Q: What is the target?

A: It is the [SSU ribosomal protein S18P]-alanine acetyltransferase of Methanothrix, or possibly one domain of it. The site spans a helical stretch, neighboring strands and loops, mixing aromatic and charged side chains.

Q: The target sequence is: MERSSCGGDRRFRPVIRQFEIKDLPELMEIDREVGGGYSPELFMTFHEYHPQTMLVAEIDGKVVGVAIGFKPTPFEGRVFWLAVRQAYQGHGIGRSLLSAILRIFSRLGALSATLEVRIGNRRAQKLYASMGFVVDNVIPTYYSDGEAALIMRKVL

The starting binder, an 88-residue minibinder, is: MKLDLEELAKKLEGKTKEEAKEIKKEYFEEDFPEEVKKYKNNIIKLLEKVHKKYLEAIANSSLSWKEQKKAVKKVALIFFYIKQVLKR

Structure prediction before any mutation:
Amino acid sequence: MERSSCGGDRRFRPVIRQFEIKDLPELMEIDREVGGGYSPELFMTFHEYHPQTMLVAEIDGKVVGVAIGFKPTPFEGRVFWLAVRQAYQGHGIGRSLLSAILRIFSRLGALSATLEVRIGNRRAQKLYASMGFVVDNVIPTYYSDGEAALIMRKVL
Amino acid sequence: MKLDLEELAKKLEGKTKEEAKEIKKEYFEEDFPEEVKKYKNNIIKLLEKVHKKYLEAIANSSLSWKEQKKAVKKVALIFFYIKQVLKR
Repeated sequence: MERSSCGGDRRFRPVIRQFEIKDLPELMEIDREVGGGYSPELFMTFHEYHPQTMLVAEIDGKVVGVAIGFKPTPFEGRVFWLAVRQAYQGHGIGRSLLSAILRIFSRLGALSATLEVRIGNRRAQKLYASMGFVVDNVIPTYYSDGEAALIMRKVL
Repeated sequence: MKLDLEELAKKLEGKTKEEAKEIKKEYFEEDFPEEVKKYKNNIIKLLEKVHKKYLEAIANSSLSWKEQKKAVKKVALIFFYIKQVLKR
């Protein structure tokens, strides 16, 4: 019998943890790469007031993804930003970040969560649908390049 | 404001968790008596409650989704600078 066990996905298996101040330069790099247009002051305020829902994905000491959220009301979670470095996309890291922040929203009393996604990003939409999100709204010309966003919601 | 978060980000590159905490302390730390620090910390905790009330007001407003996101970003900037005035 020649077949042995496999463990080929470890190079894209992140540790999900809370953002720490040392991560600030890597968050700024990710923002520049994906074109989020956020300021470091925003990252610092979220770190200060919403630390439990400000998460990073780390692989071998490198921050490769980020999820930032907050609860605008006691019963609602909002994923404000979800991004993964281009070189690390397509390997389930965004799913891992999203799963983690949703669990935290639920523990903090949220009954639903929302996120936004480009209308042309079919792969991300299918992933979110498989996680129980449904389309809640469409916002035309939402992104800086004029693309519309879908607002998707999940009952937690 | 004299704070330059781009400069701070450069100083943090390649730093360990412990080194980053030290750099943050040097960049933001003030040398106040413990009684003054306690009073300032109580005010900062009040700011957290006010910030959350602002987020709740935005969510319950007639603002569109896009306007709400813009408002959240502005509130974040405002509260960052208010806190810096209180800590410096």

What kind of evidence is there?

A: No binder here has been made or assayed, so all structures and binding effects are computed predictions.

Q: What does H51Y, in the binder's fourth helix, do in round one?

A: Predicted binding is greatly improved. His51 rests against target Tyr49 and His50. Tyr51 keeps those contacts, reaches Thr45 and hydrogen-bonds to His50, so the longer, polar-tipped ring probably fills this spot better. Binder Lys69 stops nestling against target Tyr38, and binder Val72 leaves target Phe80. This becomes the template, the best design so far, on which further mutations are made.

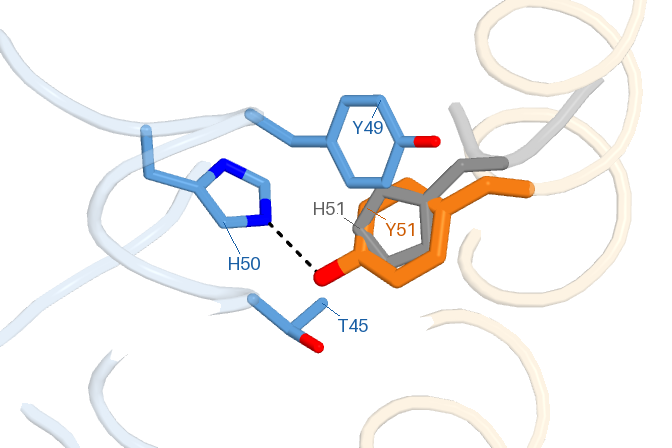
H51Y beside target Thr45, Tyr49 and His50, with the old side chain gray, the new one orange and target residues blue. Dashes in these pictures mark polar contacts in a single prediction; some don't hold up in repeat predictions, and the text doesn't count them.

Q: What about A59I with W65F?

A: The pair sharply reduces predicted binding. In the template, Ala59 touches target Pro72, while Trp65 lies among target Arg78, Thr114, Ile139, Tyr142 and Ile151 and hydrogen-bonds to Glu116. The variant has no reliable placement. Phenylalanine lacks tryptophan's donor nitrogen, and isoleucine may crowd Pro72, but neither effect is isolated.

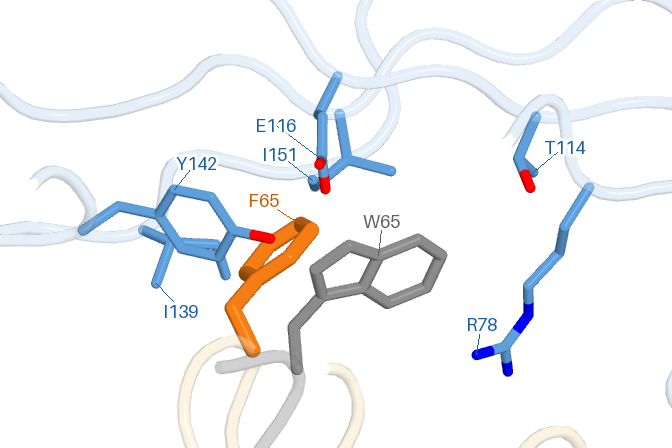
W65F laid onto the template's pose, with target Arg78, Thr114, Glu116, Ile139, Tyr142 and Ile151.

Q: And K52P?

A: Predicted binding is much reduced. Binder Lys52 only grazes target Tyr49 and His50, yet the variant cannot be placed with confidence. Proline lacks a backbone hydrogen-bond donor and may distort the helix carrying Tyr51.

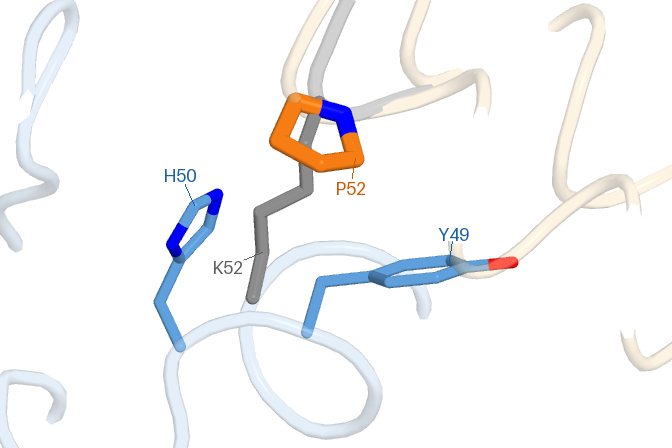
K52P near target Tyr49 and His50.

Q: How does Y51D fare?

A: It reduces predicted binding severely, leaving the complex uncertain. Aspartate is probably too short to replace the ring against target Thr45, Tyr49 and His50, and it brings negative charge near target Glu48.

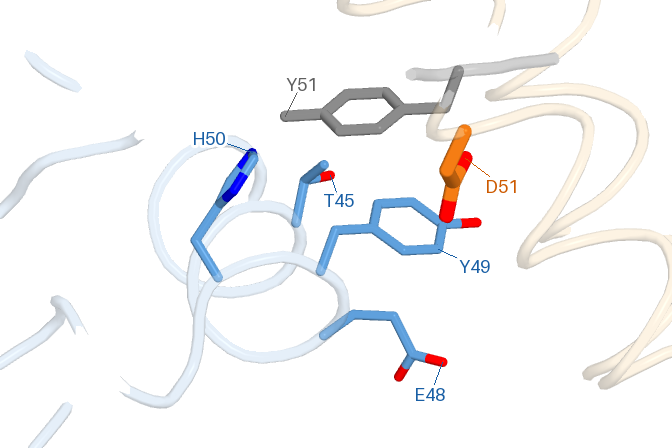
Y51D laid onto the template's pose, with target Thr45, Glu48, Tyr49 and His50.

Q: What happens with F80A, in the binder's fifth helix?

A: Predicted binding is strongly reduced. Binder Phe80 covers target Glu41 and Met44, and with alanine no dependable arrangement emerges. A methyl group presumably leaves that surface exposed.

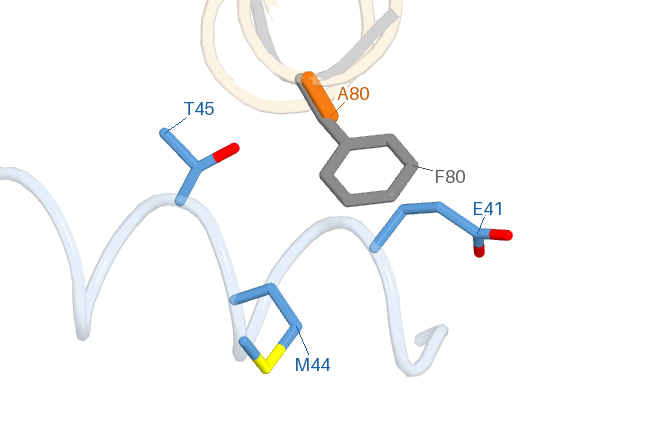
F80A with target Glu41, Met44 and Thr45.

Q: What about L55E together with F80I?

A: Again predicted binding is greatly reduced, and the binder's position is unresolved. Glutamate puts a charge where Leu55 meets target Phe70, while isoleucine removes the ring over target Glu41 and Met44. Either or both could be responsible.

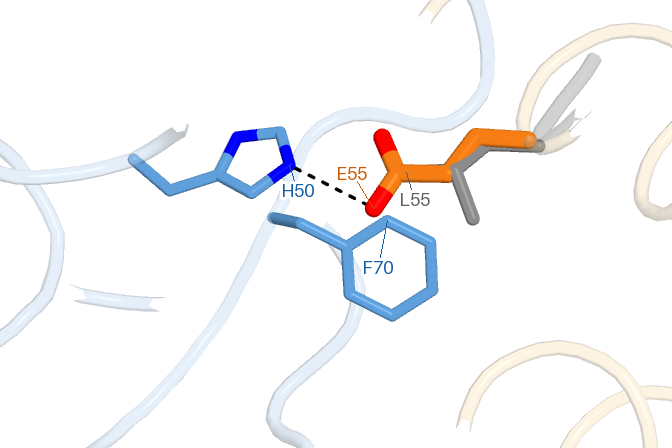
L55E near target His50 and Phe70.

Q: And L55I alone?

A: Predicted binding is essentially unchanged. Ile55 keeps leucine's contact with target Phe70 and also touches Pro72. Either hydrophobic shape seems adequate, and the template retains Leu55.

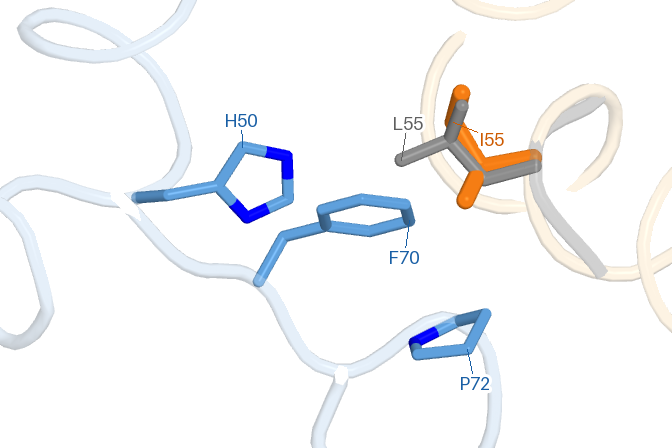
L55I with target His50, Phe70 and Pro72.

Q: What does Y51Q do?

A: A large reduction in predicted binding follows, with no trustworthy pose. Glutamine can hydrogen-bond but has no ring to lay against target Tyr49 and His50, suggesting that polarity alone is insufficient.

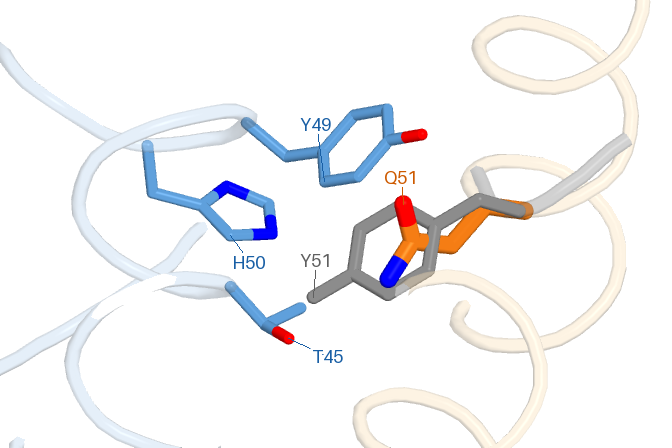
Y51Q beside target Thr45, Tyr49 and His50.

Q: How about F80M?

A: Predicted binding is much reduced, and the docking becomes uncertain. Methionine is hydrophobic but flexible. Taken with alanine, this suggests that target Glu41 and Met44 suit a broad, rigid ring.

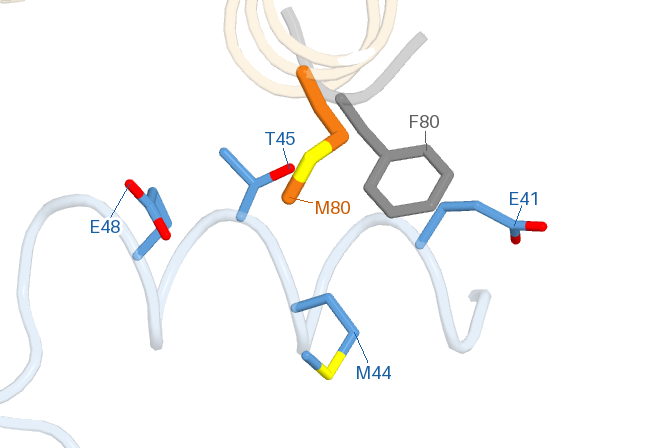
F80M with target Glu41, Met44, Thr45 and Glu48.

Q: What comes of A9K with K73M?

A: Together they improve predicted binding. Binder position 9, in the first helix, has no consistent target contact before or after. Met73 touches target Tyr38, Leu42 and Phe80 just as Lys73 does, and an uncharged chain may suit that hydrophobic patch better, though neither mutation is tested alone. Binder Lys69 loses its hydrogen bond to the backbone of target Phe80. Both mutations enter the template.

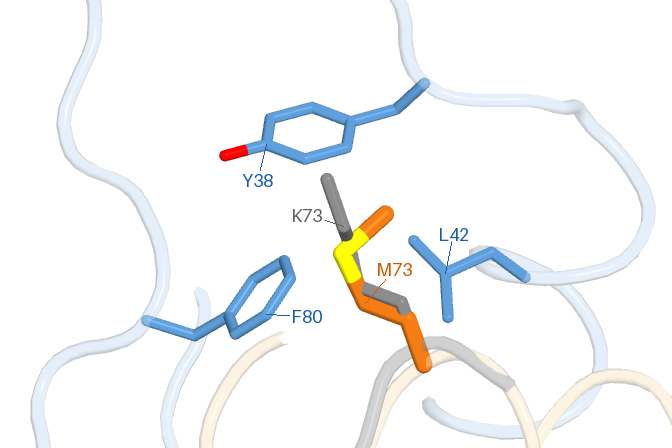
K73M against target Tyr38, Leu42 and Phe80.

Q: What about the charge reversal E48K?

A: It leaves predicted binding about the same. Binder Lys48 leans on target Tyr49 as the glutamate does, so the sign of the charge seems unimportant. The template keeps Glu48.

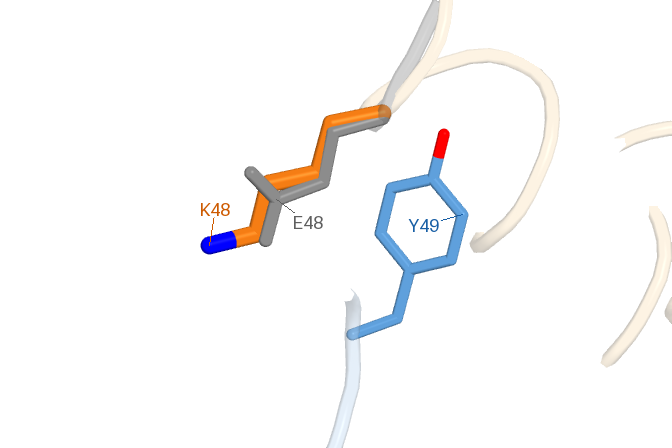
E48K beside target Tyr49.

Q: And E48Q combined with Y51F?

A: Predicted binding is heavily reduced. Binder Glu48 and Tyr51 both touch target Tyr49 in the template, but the variant finds no convincing placement. Phenylalanine lacks the hydroxyl that likely bonds to target His50. Since position 48 tolerates lysine, Y51F is the likelier cause, although this round cannot separate them.

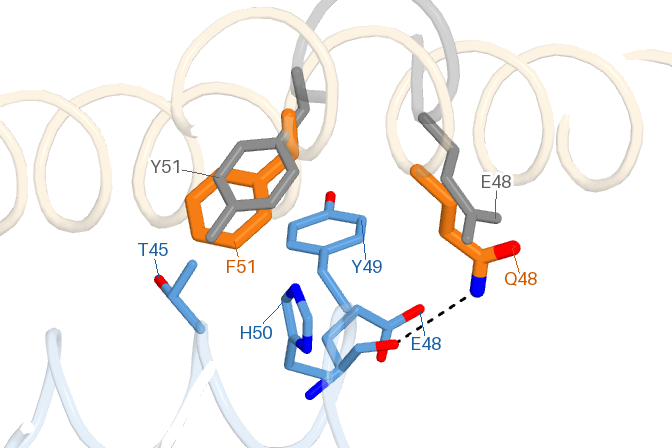
Y51F and E48Q with target Thr45, Glu48, Tyr49 and His50.

Q: What does K24L, in the binder's second helix, do?

A: Predicted binding is greatly improved. Neither Lys24 nor Leu24 holds a lasting contact with the target, so contacts do not explain the gain. Leucine might stabilize the binder's own fold, but that is conjecture. The template takes up Leu24.

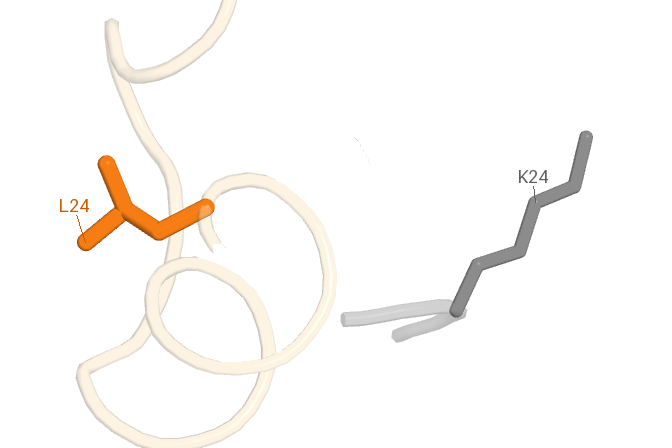
K24L with the old binder laid onto the new pose and no target residue near enough to draw.

Q: How do K69V and A76Q fare together?

A: They reduce predicted binding drastically, and no credible complex remains. Binder Lys69 hydrogen-bonds to target Tyr38, touches Phe80 and forms a salt bridge with Glu116; valine cannot supply those polar bonds. Binder Ala76 sits against target Thr45 and Phe46, with a backbone hydrogen bond to Thr45, and glutamine may not fit there. Their separate effects are unknown.

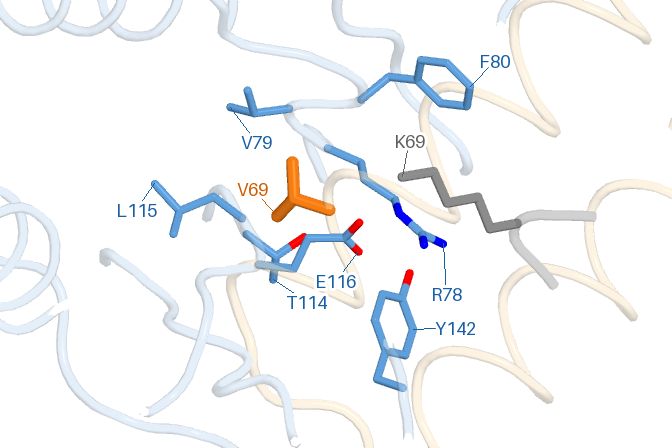
K69V laid onto the template's pose, with target residues including Arg78, Phe80, Glu116 and Tyr142.

Q: What does Y51Q do on the current template?

A: Once more predicted binding is greatly reduced, with the pose in doubt. The mutations adopted since its earlier round apparently cannot make up for losing the ring against target Thr45, Tyr49 and His50.

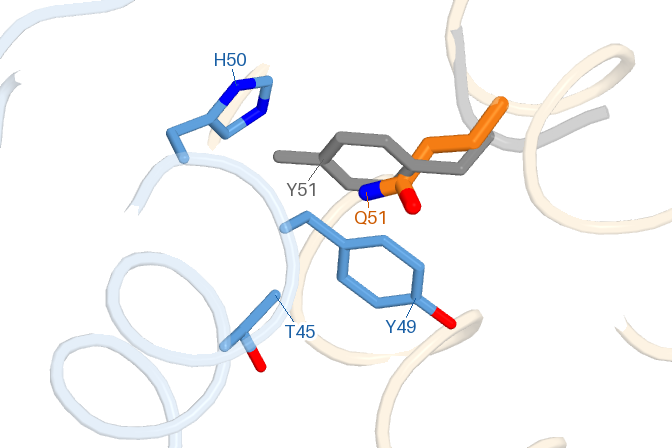
Y51Q with target Thr45, Tyr49 and His50.

Q: Which design is best overall?

A: The template carrying A9K, K24L, H51Y and K73M. Its predicted binding is greatly improved over the start, and its interface is confidently modelled.

Its sequence is: MKLDLEELKKKLEGKTKEEAKEILKEYFEEDFPEEVKKYKNNIIKLLEKVYKKYLEAIANSSLSWKEQKKAVMKVALIFFYIKQVLKR

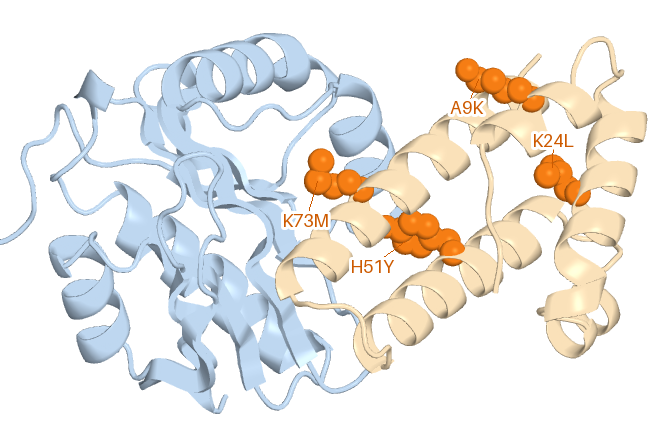
The final complex, target pale blue and binder pale orange, with side chains that differ from the start as orange spheres.

Q: What does this target want from a binder?

A: The predictions favor an interface built on the binder's fourth and fifth helices. The clearest preferences are tyrosine at 51, offering a ring and a hydrogen bond to target His50, and phenylalanine at 80, over target Glu41 and Met44. Position 55 accepts leucine or isoleucine against target Phe70, and 48 accepts either charge.

Paired mutations give weaker support for Trp65 and Lys69 bonding to target Glu116, small residues at binder positions 59 and 76, and Met73 in the hydrophobic patch, adopted alongside Lys9. Away from the interface, Leu24 is favored.

The predictions argue against proline at 52, aspartate or glutamine at 51, and alanine or methionine at 80. Less certainly, they disfavor phenylalanine at 51 and a charge at 55.